Substitutions in a minibinder against a bacterial RES domain-containing protein

The target was a bacterial RES domain-containing protein: MILTVWRIIKRKHAKTAFTGKGARLYGGRWNSSGVAVIYTAQSQSLAALEMLVHLDSSELLDKYVLFGVDVEESLLSRVEVSKLPRDWRADPPPANLRAIGDEWIAIGSSAVLRVPSAVIAGESNFLINPRHCDFSKLRIGEPVPFRFDPRLKTP

The starting minibinder was: EDAVRDAIEELRDAFDKSGLSADEARLKEFEELIAAFARQPLDSRVRRALRRFLAKNGLEFDDGDFFWF

Predicted structure:
Amino acid sequence: MILTVWRIIKRKHAKTAFTGKGARLYGGRWNSSGVAVIYTAQSQSLAALEMLVHLDSSELLDKYVLFGVDVEESLLSRVEVSKLPRDWRADPPPANLRAIGDEWIAIGSSAVLRVPSAVIAGESNFLINPRHCDFSKLRIGEPVPFRFDPRLKTP
Amino acid sequence: EDAVRDAIEELRDAFDKSGLSADEARLKEFEELIAAFARQPLDSRVRRALRRFLAKNGLEFDDGDFFWF
């Protein structure tokens, strides 16, 4: 069974959308700086919302692209939400979460890791290991132009 | 530690090459943002302030595709 996960990025970064460079450079909720990981969301709307909580308003009218990635379910593993610390949704995130992603990358147990969204309870984001031997089994779609609705700038 | 040292080095290089370091007010703001980022690299408020500074001053890097989770 195949699922599609979604990634929105600024158009100027489209060439490096699936190298994990951004996460490697800056770190994220589920990875330490120095560890290459690609972040995707279970739906286009979640991908947009995950960006919106971090964007400055001056960036809303920038040009973006949307990628769909087809993933066979056999390539997935998942984080058990019940085993996460109570404050896993905190900002800044607790260090335990970075350790989970870092270990997953180091072991290389799956190409894709399903993690819970800190933004929308009950929804998931999907980490992709760009260095996993099964990475080539993912089907990365062509980028499609994406723009945030301009009404988002009028709070 | 040096968790985000490479990121900071890229940001400083771009800021220095832009010529904005000659503007005392922008230099002070940049240094405060970098110090905050070094202390709390995953804090969303710190990251958003840095993103605003970069956008306002036309300093664009591979900084936008990992700030969401």

All structures and binding effects described here came from computation, not measurement.

According to the prediction, the Q40→I + L42→V + A55→V + F61→V mutant bound worse than the starting design, which remained the running best. Binder I40 and V55 settled against target P92 and E59, respectively. However, V42 kept only target P93, whereas leucine had also reached G27, G28 and R98, and V61 lost a backbone hydrogen bond to target H13. Those losses may have outweighed the new packing.

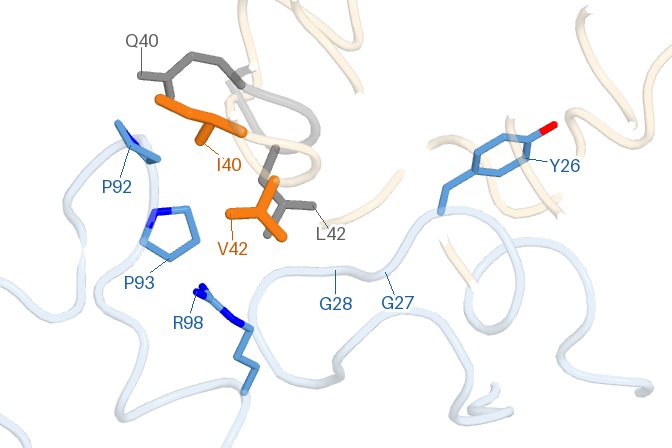
L42→V and Q40→I, with old side chains gray and new ones orange, near target G27, G28, P92, P93 and R98 in blue. Here and below, any dashes link polar atoms that lie close in one sampled model; a bond that most other predictions lack is treated as absent in the text.

W68→G left the binder's predicted hold on the target looser than that of the running best. The loop tryptophan had rested against target Y39, T40, E50 and M51. Glycine only brushed the target, so the likely cost was leaving that patch uncovered.

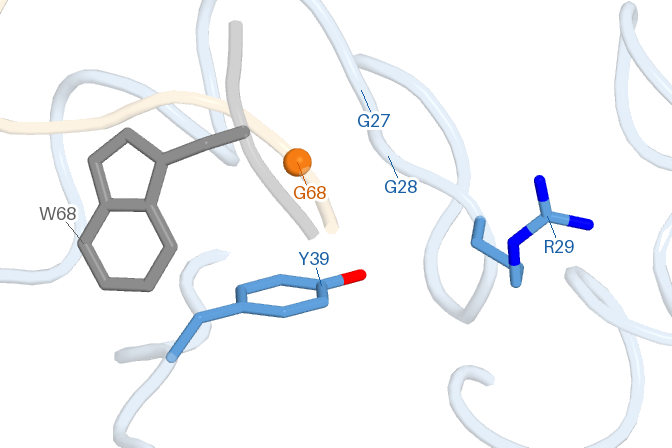
W68→G near target G27, G28, R29 and Y39, with the old binder overlaid on the new pose.

Carrying R48→K + R52→L + F66→M + F67→Y, the binder formed a modelled interaction that roughly matched the running best, and the mutant was not kept. Binder Y67 added hydrogen bonds to target K10 and E59. Meanwhile, L52 gave up the salt bridge to target D56, K48 lost a hydrogen bond to the backbone of target V53, and M66 stayed on target Y26. Gains and losses may have cancelled.

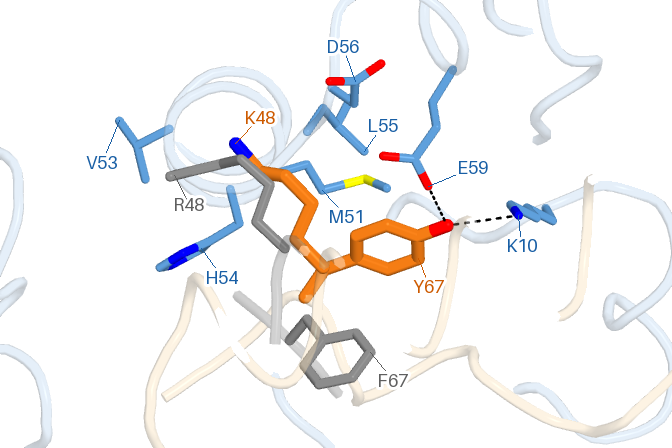
F67→Y and R48→K near target K10, V53, H54, D56 and E59.

A7→Y + R48→H + E60→D + F67→H greatly weakened predicted binding. Previously, binder A7 had sat against target L25 and Y26, E60 had paired with target K12, and R48 and F67 had hydrogen-bonded to target V53 and H54. The mutant could not be placed reliably on the target, so there were no new contacts to explain the drop.

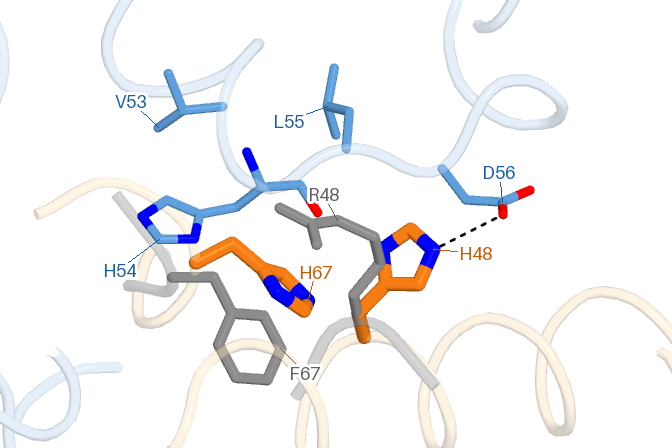
R48→H and F67→H with target V53, H54, L55 and D56.

The L11→I + E60→W + F61→K + F66→K mutant was predicted to bind far worse than the running best. Its bound position was also uncertain. Removing the acid that paired with target K12, or putting lysine where binder F66 had met target Y26, could have hurt, but neither was tested alone.

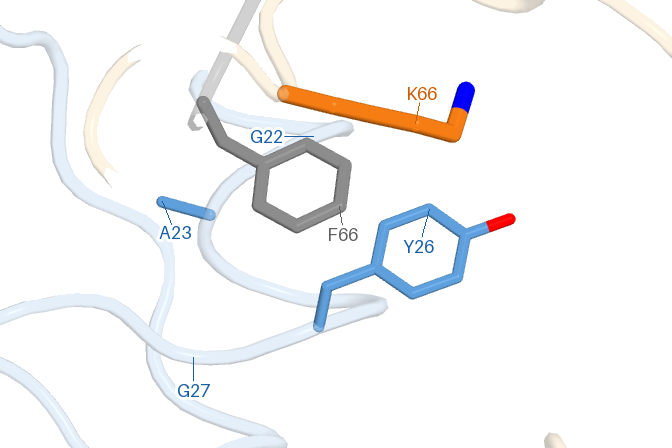
F66→K with target G22, A23, Y26 and G27.

L42→Y tightened the computed hold on the target, and this mutant became the running best. Like leucine, the loop tyrosine lay against target G27 and R98. It gave up packing on target G28 and P93 but formed a hydrogen bond to the backbone of target S33. A ring tipped with a hydroxyl can both pack and reach a polar partner, which plausibly explained the gain.

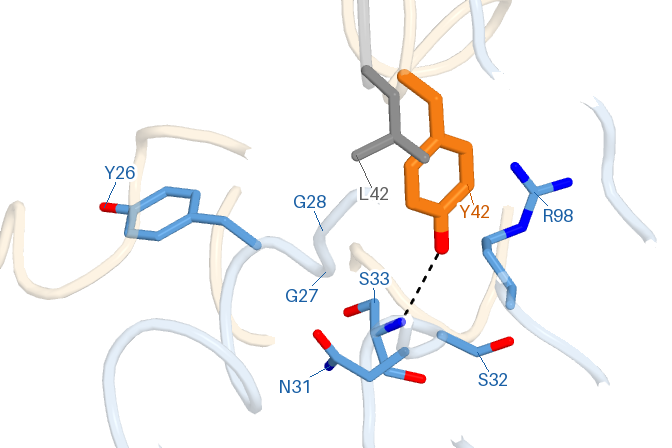
L42→Y near target G27, G28, S33 and R98.

With F61→M + D65→W + F66→G + W68→G added, the binder formed a stronger predicted interaction than the running best, and all four loop substitutions were carried forward with Y42. Binder D65 had made a salt bridge to target R7 and touched G22 and A23. W65 instead nestled among target R7, I8, Y39, T40, A41, A47, E50 and M51, and hydrogen-bonded to the I8 backbone, a good use of the broad indole ring and its NH. Binder M61 packed against target Y26 as G66 let go of it, and G68 made a backbone hydrogen bond to target H54.

W68→G had hurt on its own, but in the Y42 design W68 was already only grazing the target, and W65 now covered its original patch. That probably made W68 dispensable, although no single substitution could be credited.

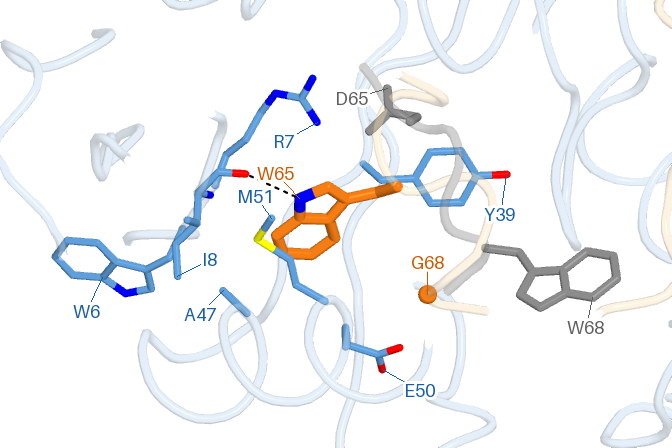
D65→W and W68→G near target R7, I8, Y39, A47, E50 and M51.

V4→L + E10→Y + D62→G + G66→S weakened modelled binding relative to the new running best. Binder L4 lost the packing on target Y26, Y10 kept target L25 but lost the salt bridge to K21, and G62 largely released target H13. Binder S66 found no steady partner, so several small losses may have added up.

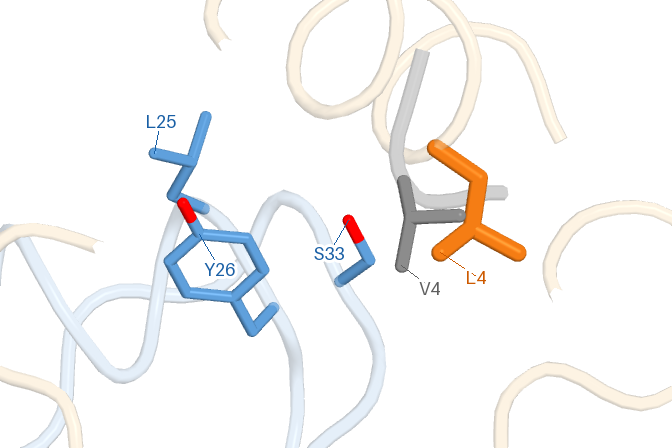
V4→L near target L25, Y26 and S33.

According to the prediction, D6→M + L11→F + Y42→N + R48→Q bound far worse than the running best. The shorter N42 still met target R98 but lost G27 and the hydrogen bond to S33. Binder F11 gained packing on target Y26, while M6 and Q48 made little or no contact. Losing the tyrosine was the likeliest cause, though it was not isolated.

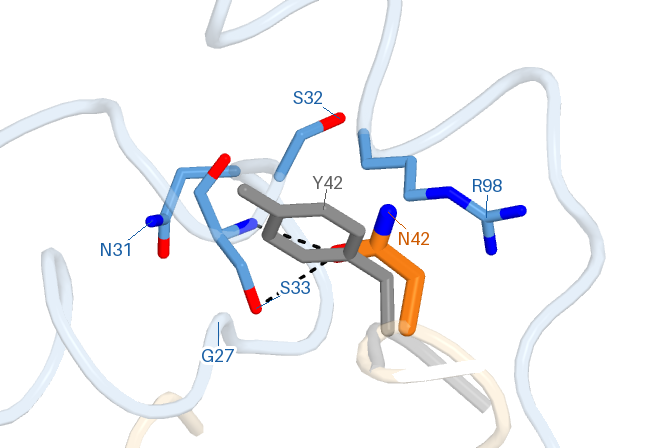
Y42→N near target G27, S33 and R98, with the old binder overlaid on the new pose.

E10→K left the predicted hold looser than that of the running best. This residue in the binder's first helix still touched target L25, but the salt bridge to target K21 was gone, as expected when an acid becomes a base. Binder V4 and F37 also came off target Y26. The negative charge therefore seemed to matter here beyond simple packing.

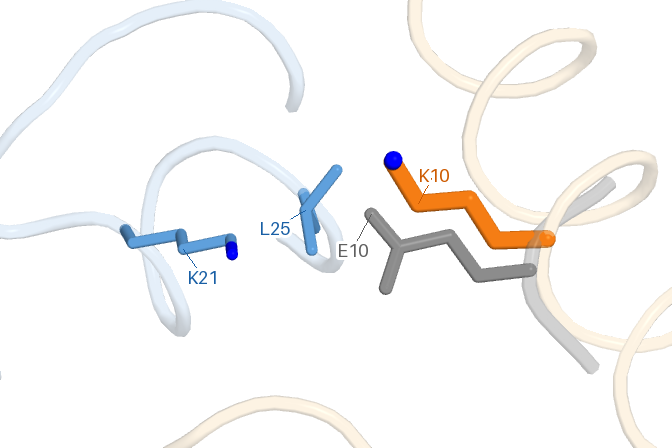
E10→K near target K21 and L25.

Carrying E10→T + Y42→F + R48→F + F69→Y, the binder formed a far weaker computed interaction than the running best. F42 packed against target G27, G28 and R98 but had no hydroxyl for the S33 backbone, and T10 lost the salt bridge to target K21. The binder shifted, with F48 lying on target H54, L55 and D56, and Y69 on target Y39, T40, E50 and N125. The added aromatic packing apparently could not make up for the lost polar contacts.

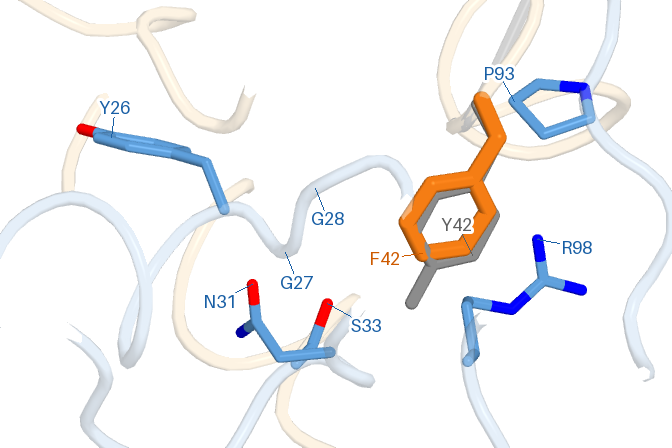
Y42→F near target G27, G28, S33 and R98.

L11→W + Y42→W + S44→N + F67→T sharply weakened predicted binding. Binder W42 kept target G27 and R98 and made a backbone hydrogen bond with Y26, but lost the bond to S33. N44 left target D91 for H54, T67 left target H54 for Y26, and W11 scarcely made contact. The binder again moved on the target, perhaps because several anchoring hydrogen bonds went at once.

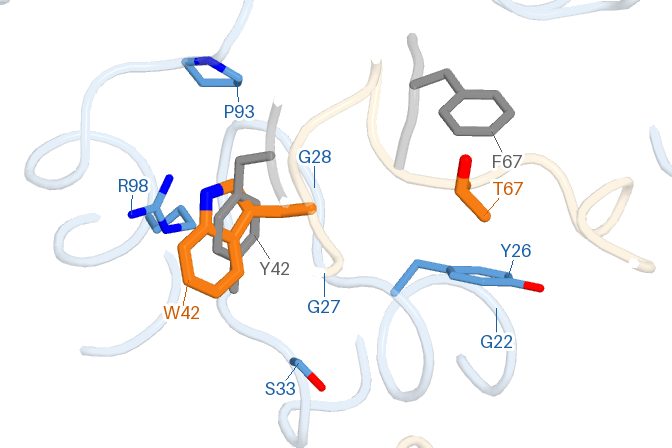
Y42→W and F67→T near target Y26, G27, S33 and R98.

The V4→L + E24→P + M61→L + W65→S mutant was predicted to bind worse than the running best. Binder S65 only skimmed target R7, G22 and A23, giving up the tryptophan's broad packing and its bond to target I8. L4 and L61 also kept only faint contacts, P24 had no steady one, and the pose shifted. Emptying the tryptophan's site was the most obvious loss, though the other substitutions may have contributed.

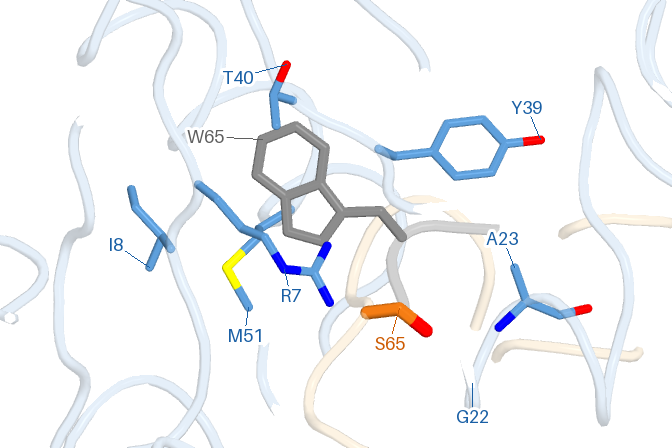
W65→S near target R7, I8, G22, A23, Y39 and M51.

R47→E left the modelled hold much looser than that of the running best. From the binder's third helix, arginine had donated a hydrogen bond to the backbone of target Y26. Glutamate, shorter and oppositely charged, could not do so and only grazed target H54. The binder shifted and its V4 lost target Y26 and S33, suggesting that R47 helped position the whole interface.

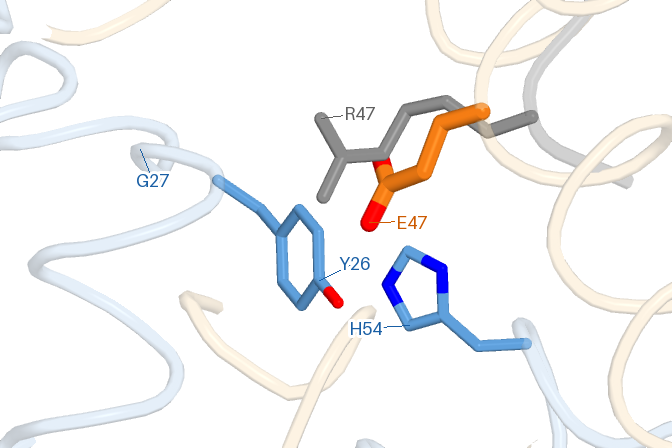
R47→E near target Y26, G27 and H54.

With G64→V, the binder formed a weaker predicted interaction than the running best. The loop glycine had lain lightly by target R7, G22, A23 and Y39. Valine packed against target Y26, while binder V4 lost that contact and binder E60 came close to the like-charged target E59. Glycine may have allowed a backbone shape needed beside W65, but the contacts alone did not settle this.

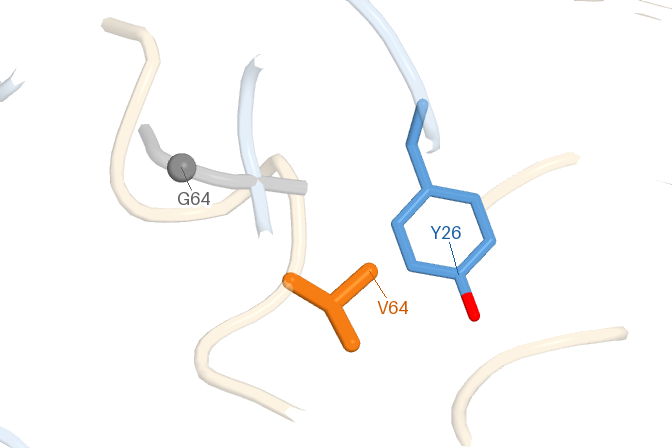
G64→V near target Y26, with the old binder overlaid on the new pose.

A55→W weakened computed binding relative to the running best. In the binder's third helix, alanine had fitted against target D56. Tryptophan instead lay on target S58 and E59 and hydrogen-bonded to target D62, while binder V4 and A7 lost their packing on target Y26. The bulky ring may have gained local contacts at the expense of the fit elsewhere.

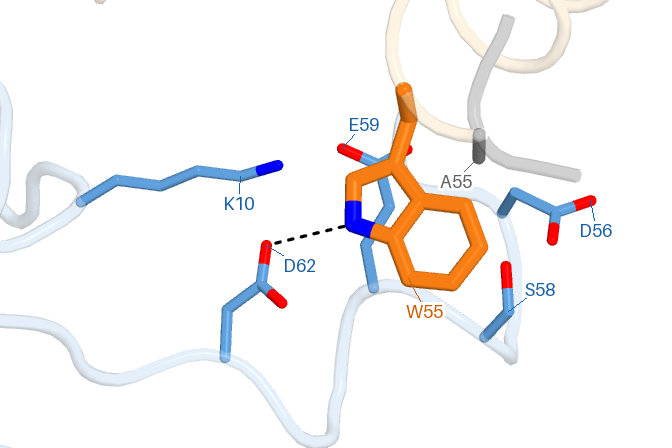
A55→W near target K10, D56, S58, E59 and D62.

The best design overall carried L42→Y + F61→M + D65→W + F66→G + W68→G, had a confidently modelled interface, and was predicted to bind far better than the start: EDAVRDAIEELRDAFDKSGLSADEARLKEFEELIAAFARQPYDSRVRRALRRFLAKNGLEMDDGWGFGF

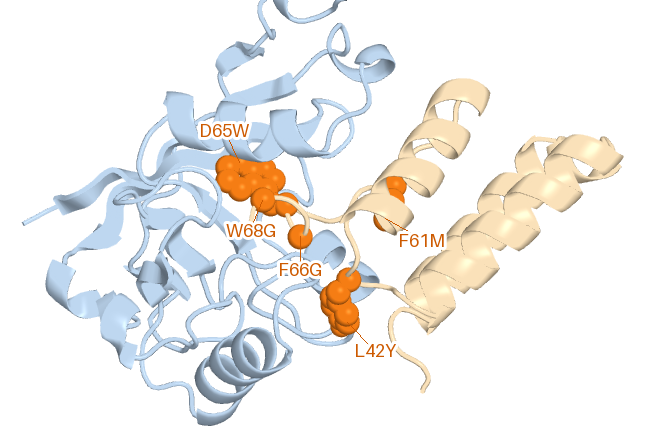
The final complex, with the target pale blue, the binder pale orange and the side chains that differ from the start as orange spheres.

For this target, the predictions favored aromatic anchors that also hydrogen-bond to its backbone. The clearest was tyrosine at binder position 42, the only residue tried there that bonded to target S33. Tryptophan at 65 filled the site around target I8, Y39, E50 and M51, although it was only ever changed alongside other residues. In the surrounding binder loop, the favored design had methionine at 61 against target Y26, glycines at 64, 66 and 68, and backbone bonds from 67 and 68 to target H54.

The predictions also favored arginine at binder position 47 for the target Y26 backbone, an acid at 10 facing target K21, and a small side chain at 55. Binder S44, R51, R52 and E60 supplied polar partners for target D91, E59, D56 and K12, respectively, though none was tested alone. The changes to avoid were charge reversal at 10 or 47, added bulk at 55 or 64, leaving the target Y39 patch uncovered, and trading well-placed hydrogen bonds for extra aromatic packing.